Scientist: The target is a DUF2750 domain-containing protein from Saccharospirillaceae, with this sequence: MTNPMTADEQQAIVQLSAEERFEYFLEQAVATGCVWTLRGDDGGVLMSAEGKECMPVWPSEAFAATWAVDDWADCAPFMIDLDAWMQRWLPGMQTDGLSVVVFPDDAEEGLVLRPKELKKAMQETQQG

The starting nanobody, numbered sequentially along its chain, is: QVQLQESGGGLVQAGGSLRLSCAASGRTYFLHLMGWFRQAPGKEREFVAAVTKSGGSTYYADSVKGRFTISRDNAKNTVFLQMNSLKPEDTAVYYCAGPDGYEDSTEEEAFFYWGKGTQVTVSS

Backbone model:
Amino acid sequence: MTNPMTADEQQAIVQLSAEERFEYFLEQAVATGCVWTLRGDDGGVLMSAEGKECMPVWPSEAFAATWAVDDWADCAPFMIDLDAWMQRWLPGMQTDGLSVVVFPDDAEEGLVLRPKELKKAMQETQQG
Amino acid sequence: QVQLQESGGGLVQAGGSLRLSCAASGRTYFLHLMGWFRQAPGKEREFVAAVTKSGGSTYYADSVKGRFTISRDNAKNTVFLQMNSLKPEDTAVYYCAGPDGYEDSTEEEAFFYWGKGTQVTVSS
């Protein structure tokens, strides 16, 4: 029952509100056991959002891959296992003062959360 | 972009000591673990030592335990390798390395950023 998502289905998800995309991300990350970001020749991608340096994350390889264009054409989707994300990445990012921008849309808009806040939301999703 | 710059290599007699330094510059957020690898001519590159940003964990290859000490100055984004009781088999190019992320593995594949290396030669 895991059919590839059609282009129409992908576009429908991208058009959701930032809050709805956030909920979709939480469900998908927990269900698939991983999160996706971008990594290029110079390392992981960071973007500015709300005056902060943010690591972007996406719910699937396919969504992350749509961003590997233009200035990011040298980047590729990079998978982080959920246990590593929860145990090392989020705590480390918190210590380093980085934030997370979750599932940014075409306009580079998405919810920006501190790693501690995102970890809590993901833990709650794992329980529910 | 992260750049790693080694210094402190040179020629030393067996039994002597050297102190290597590795300064990190640029976007250093993801340097949770920094460490050293070495490669002698005709051999595979091998892990030497690593230390976490907090200093809470240090890792050493068996061949250097008790002789080498790794330390880190986070204010300067610099890691140090104190090498004592040097042996001719320690002769190698020493590379500073770090992951792109919050990895704690000492396997070579977990390291993304690499310095150019500094030569250490131990004469008998």

Colleague: Every structure here is a prediction, and each verdict on binding is computed from the modelled interface, not measured.

Scientist: Take D104Y. The binder's Asp104, in CDR3, just grazes the target's Arg88. What does tyrosine do there?

Colleague: It is predicted to be deleterious, so the starting design remains the current lead. The mutant has no reliable pose to inspect. Trading a small, negative side chain for a bulky, neutral ring may suit the neighboring arginine poorly.

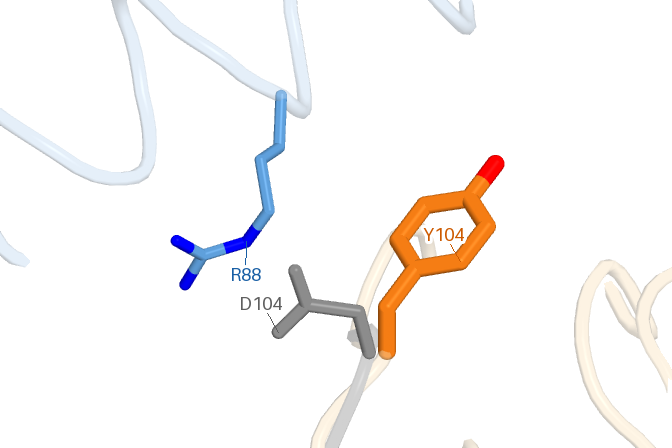
D104Y beside the target's Arg88, with the old side chain in gray, the new one in orange and target residues in blue. Here and below, any dashes link polar atoms that lie close in one sampled model; only those that persist from model to model count as bonds in the text.

Scientist: What about S54I? Ser54, in CDR2, has no lasting contact with the target.

Colleague: That mutation is predicted to be beneficial, and the mutant becomes the current lead. Ile54 rests against the target's helical Gly92 and Thr95, while the binder's Tyr102 gains packing against target Asp96. Glycine leaves an exposed patch on a helix and threonine offers a methyl group, so a branched nonpolar side chain probably covers this surface better than serine.

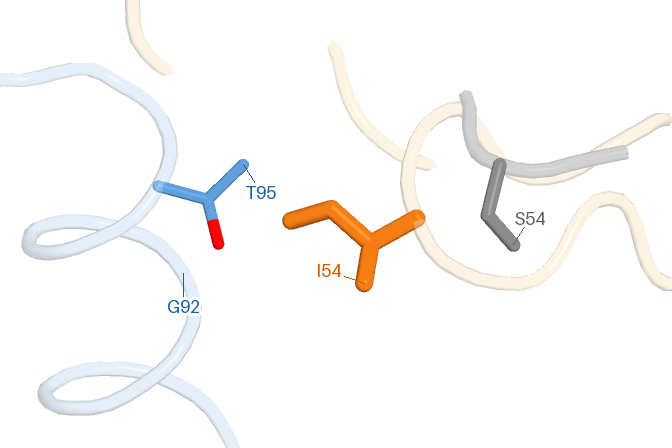
S54I with the target's Gly92 and Thr95.

Scientist: In CDR1, Phe30 lies against the target's Leu46, Trp89 and Leu98. How does F30L fare?

Colleague: It is predicted to be strongly deleterious, and we keep the current lead. Leu30 only brushes Leu98. The binder's Asp104 gains a salt bridge to target Arg88, but its Asp100 loses a backbone hydrogen bond to target Arg39. In this CDR1 setting, leucine seems unable to fill the hydrophobic space the ring occupied.

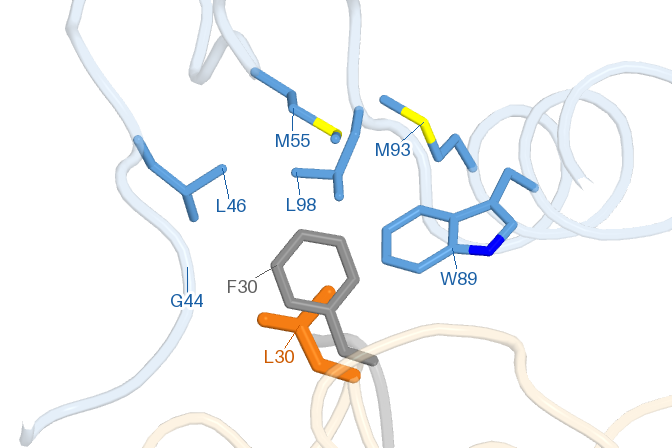
F30L among target residues including Leu46, Trp89 and Leu98.

Scientist: Suppose F30L comes with T52E. Phe30 has those same hydrophobic partners, and Thr52 in CDR2 has no regular partner on the target.

Colleague: The pair is predicted to be deleterious, so neither mutation is kept. Leu30 makes only glancing contact with target Leu46 and Leu98, and Glu52 finds no partner. The Asp104 salt bridge appears again, and the binder's Tyr29 gains packing against target Asp96 while Tyr102 loses it. Poor filling at position 30 is a plausible cause, though the pair cannot separate the two effects.

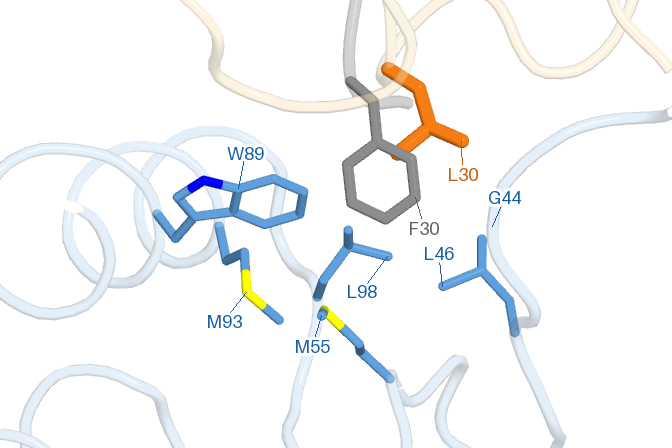
The F30L mutation of the double mutant, near the target's Leu46, Trp89 and Leu98.

Scientist: And T52E alone, replacing that unengaged threonine?

Colleague: The prediction is neutral, which leaves the current lead in place. Glu52 forms no consistent contact either, so the added charge seems to gain and cost little in this background.

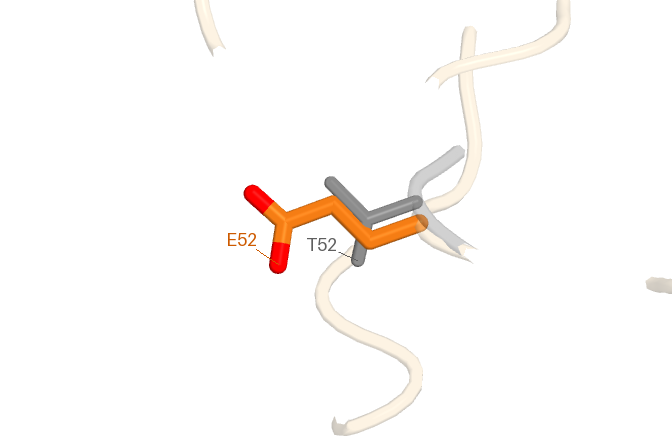
T52E, with no target residue near enough to draw.

Scientist: Tyr29, in CDR1, sits against the target's Leu46, Glu53 and Leu98. What happens with Y29I?

Colleague: It is predicted to be neutral, and the current lead stands. Ile29 keeps Leu98 and exchanges the other partners for target Asp96. The new packing may roughly offset what is lost.

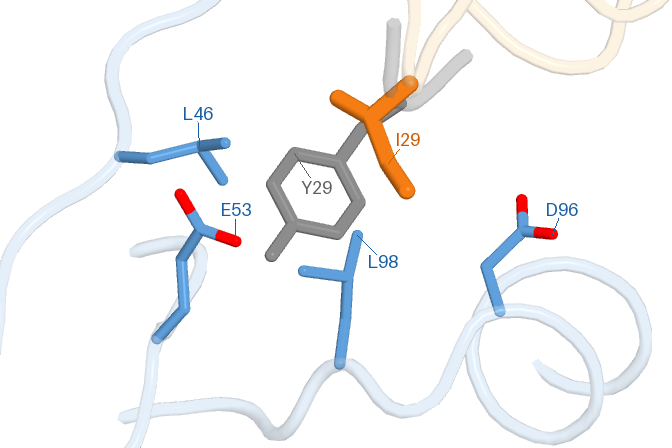
Y29I with the target's Leu46, Glu53, Asp96 and Leu98.

Scientist: Now combine Y29I and F30L. Tyr29 touches target Leu46, Glu53 and Leu98, and Phe30 touches Leu46, Trp89 and Leu98.

Colleague: Together they are predicted to be beneficial, and both join S54I in the current lead. Ile29 again meets target Asp96 and Leu98, but Leu30 now settles against Gly44, Leu46 and Met55. Asp104 also bridges to target Arg88, although it did so in the deleterious F30L mutants too. My inference is that removing the tyrosine lets leucine reach a different hydrophobic spot. Neither mutation helps alone, so the gain belongs to the pair.

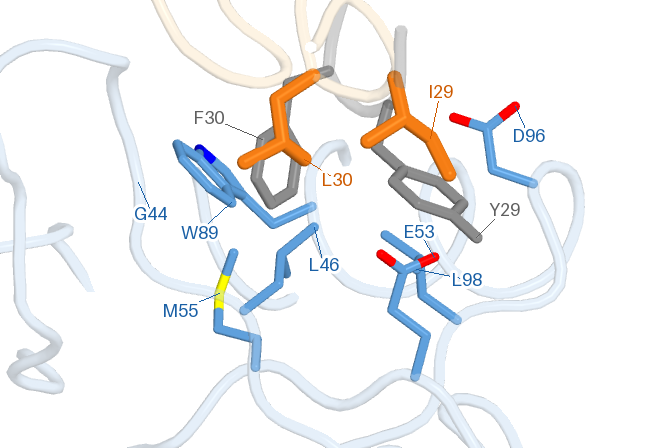
Y29I and F30L with target residues including Gly44, Leu46, Met55, Asp96 and Leu98.

Scientist: How does T52E behave in this background, where Thr52 still makes no persistent target contact?

Colleague: Here it is predicted to be deleterious, and threonine stays. Glu52 still has no partner, so the contacts don't explain the difference. A mutation that is neutral in one design need not be neutral in the next.

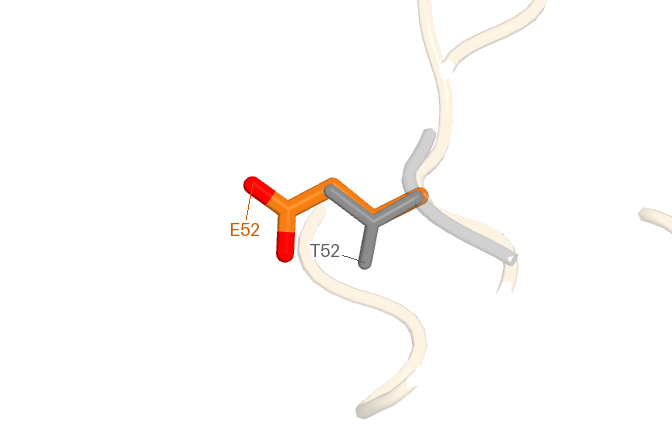
T52E in the design carrying Ile29 and Leu30, with no target residue within drawing range.

Scientist: Consider D104E with Y113N, both in CDR3. Asp104 lies against target Arg88 and forms a salt bridge with it, while Tyr113 hydrogen-bonds to the backbone of target Asp42.

Colleague: This mutant is predicted to be deleterious and is set aside. Glu104 still touches Arg88 but lacks the salt bridge, and Asn113 loses steady hold of the target. The binder's Asp100 also loses its salt bridge and backbone hydrogen bond to target Arg39. Polar contacts probably depend on reach as well as chemistry, but I can't divide the blame between the mutations.

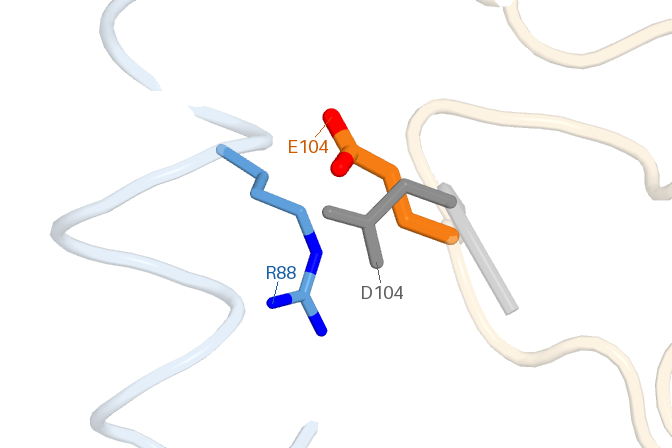
The D104E mutation of the double mutant, beside the target's Arg88.

Scientist: Arg27, in CDR1, hydrogen-bonds to the backbone of target Asp42 and Gly44 and leans on Leu46. What does R27H do?

Colleague: The predicted effect is strongly deleterious, so arginine is retained. His27 makes a hydrogen bond to target Glu53 in place of those contacts, and the binder's Leu30 loses Leu46. Histidine likely lacks the length and hydrogen-bond donors to engage the loop backbone while covering the leucine.

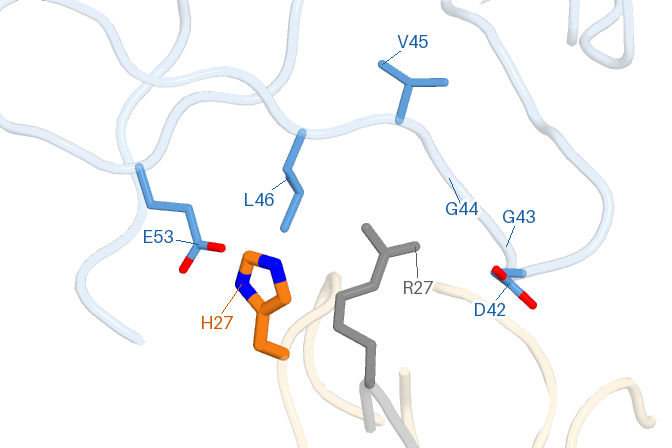
R27H with target residues including Asp42, Gly44, Leu46 and Glu53.

Scientist: Phe111, in CDR3, has no sustained contact with the target. What about F111K?

Colleague: It is predicted to be strongly deleterious, with no dependable pose, and the current lead is unchanged. Direct contacts don't account for this. The ring may support CDR3 from within the nanobody, or lysine may be unwelcome near the target's positive Arg39.

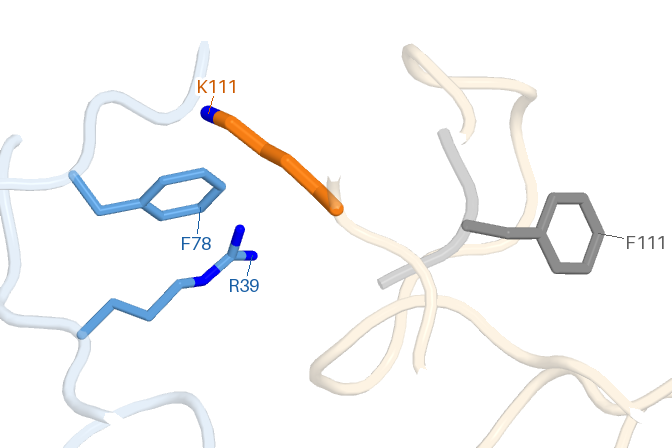
F111K laid onto the earlier design's pose, with the target's Arg39 and Phe78.

Scientist: Gly101, also in CDR3, makes faint contact with target Trp89. How about G101S?

Colleague: Small as it is, that mutation is predicted to be strongly deleterious, and glycine stays. Ser101 does press against Trp89, but the binder's Leu30 loses target Gly44 and Leu46, and Tyr102 loses its backbone hydrogen bond to target Arg88. Any side chain here may crowd the interface or disfavor the loop shape that glycine allows.

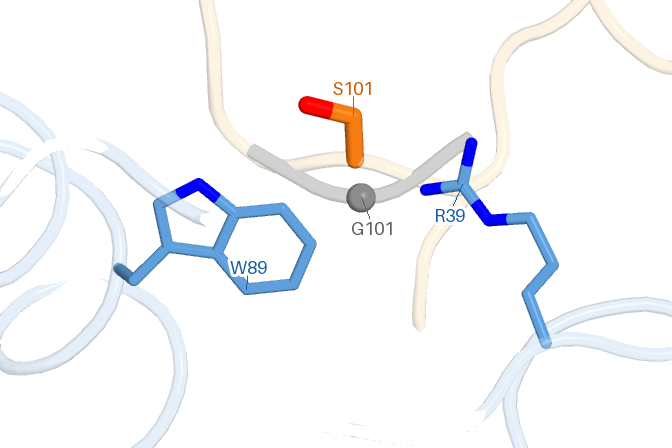
G101S with the target's Arg39 and Trp89.

Scientist: Take Y102S with F112L, in CDR3. Tyr102 lies along target Arg88, Trp89, Gly92, Met93 and Asp96, hydrogen-bonding to Asp96 and, through its own backbone, to Arg88. Phe112 rests on target Arg39 and Gly43.

Colleague: The combination is predicted to be strongly deleterious and is not carried forward. No trustworthy pose emerges. Serine cannot cover the helix as tyrosine does, and leucine lacks a flat face to lay against arginine and glycine. Either loss could matter, and neither is tested alone.

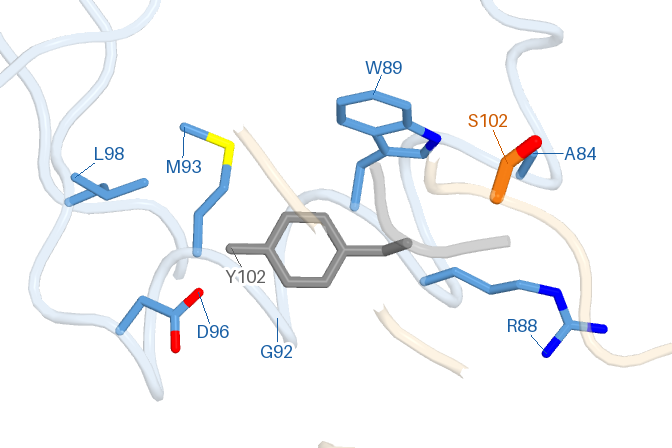
The Y102S mutation of the double mutant, with target residues including Arg88, Trp89, Gly92, Met93 and Asp96.

Scientist: What about Y113A on its own? Tyr113 has that hydrogen bond to the backbone of target Asp42.

Colleague: Alanine is predicted to be strongly deleterious, so we keep tyrosine. The mutant cannot be placed on the target with confidence. As with Asn113, the side chain is presumably too short to reach the loop, and the ring may also help support CDR3.

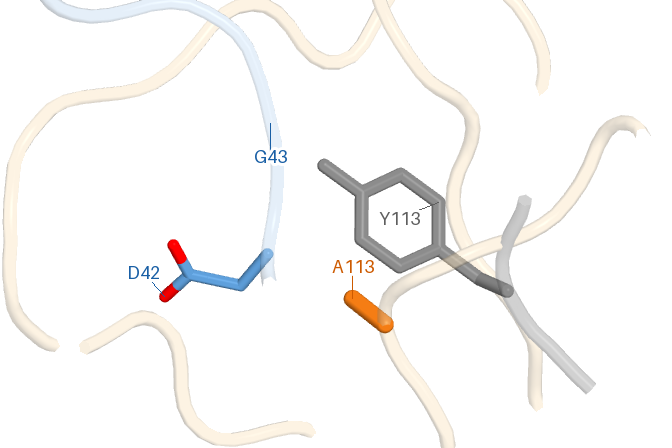
Y113A with the target's Asp42 and Gly43.

Scientist: Pro99, near the start of CDR3, doesn't consistently touch the target. What does P99T give?

Colleague: It is predicted to be beneficial, and Thr99 joins Ile29, Leu30 and Ile54 in the current lead. The contacts don't explain why: Thr99 has no steady partner either, and the binder's Leu30 even loses target Leu46. Releasing proline's backbone constraint may let the neighboring CDR3 residues sit more comfortably.

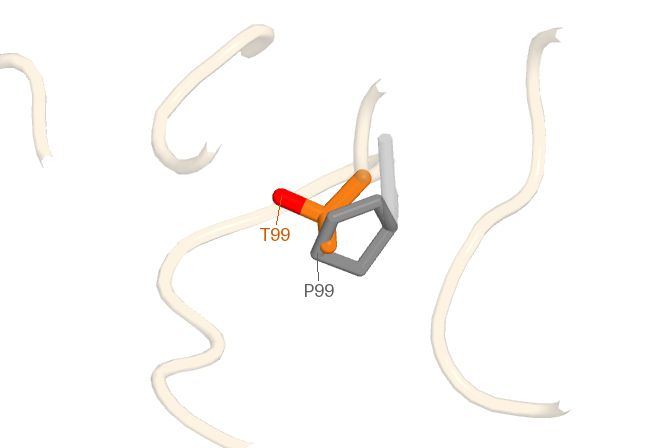
P99T, with no target residue close enough to show.

Scientist: Back in CDR2, Ile54 covers target Gly92 and Thr95. How does I54N compare?

Colleague: It is predicted to be strongly deleterious, and isoleucine remains. Asn54 hydrogen-bonds to the backbone of target Thr95 and Asp96 and touches Asp96. The binder shifts, with its Val2 meeting target Asp42, His32 hydrogen-bonding to Asp96, and Arg27 bridging to Asp74. Meanwhile Arg27 loses its bond to target Gly44, and Ile29 loses Asp96 and Leu98. The new polar contacts apparently don't repay the lost packing, which fits isoleucine's advantage over serine.

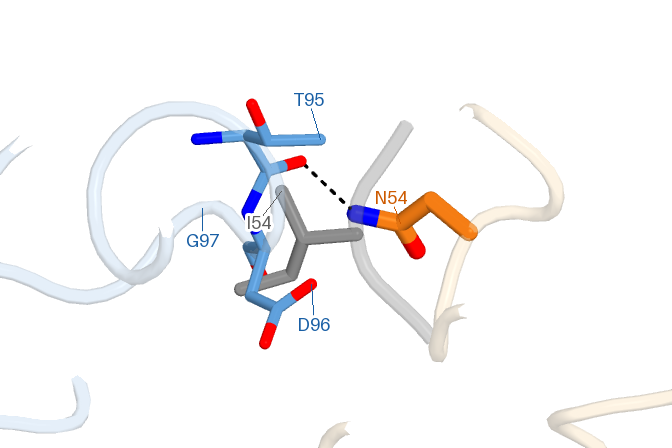
I54N with the old binder laid onto the new pose, near the target's Thr95, Asp96 and Gly97.

Scientist: And D100Q with G101W, in CDR3? Asp100 lies against target Arg39 and Gly43, holds Arg39 by a salt bridge and a backbone hydrogen bond, and hydrogen-bonds to the Gly44 backbone. Gly101 just brushes target Trp89.

Colleague: That pair is predicted to be strongly deleterious, yields no credible pose, and is dropped. Glutamine removes the charge that pairs with Arg39, and tryptophan adds bulk where even serine is poorly tolerated. The latter could be enough, so the cost of D100Q alone is unknown.

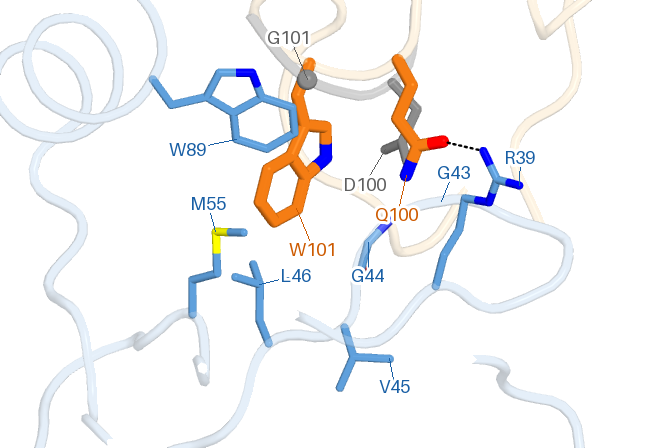
D100Q and G101W with target residues including Arg39, Gly43, Gly44 and Trp89.

Scientist: Which design comes out best overall?

Colleague: The one carrying Y29I, F30L, S54I and P99T. It is predicted to be far better than the start, and its modelled interface is confident. Its sequence is: QVQLQESGGGLVQAGGSLRLSCAASGRTILLHLMGWFRQAPGKEREFVAAVTKIGGSTYYADSVKGRFTISRDNAKNTVFLQMNSLKPEDTAVYYCAGTDGYEDSTEEEAFFYWGKGTQVTVSS

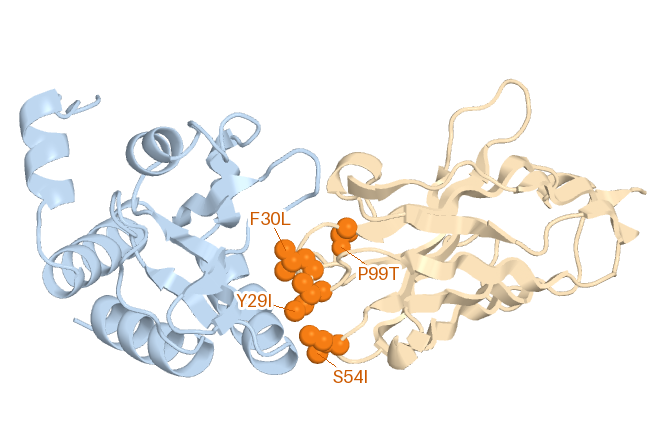
The whole final complex, with the target in pale blue, the binder in pale orange and side chains that differ from the start as orange spheres.

Scientist: So what does this target want from a binder?

Colleague: The predictions favor a binder that grips both the target's loop around Asp42 and its helical stretch from Arg88 to Asp96. On the loop side, the binder's Arg27 and Tyr113 use long side chains to hydrogen-bond to target backbone, while acidic Asp100 and aromatic Phe112 meet target Arg39. On the helix, Tyr102 supplies a broad ring, Glu103 and Asp104 pair with target Arg88, and Lys53 pairs with target Asp96. Of these, only positions 27, 104 and 113 are tested singly, so the other preferences rest mainly on modelled contacts.

They also favor branched nonpolar side chains at binder position 54, over target Gly92 and Thr95, and at 29 and 30 as a pair, near target Leu98 and Met55. Within CDR3, they prefer threonine to proline at 99, glycine at 101 and phenylalanine at 111. They disfavor shortening residues 27 or 113, making 54 polar, putting tyrosine at 104, adding charge at 52 or 111, and introducing Leu30 while Tyr29 remains.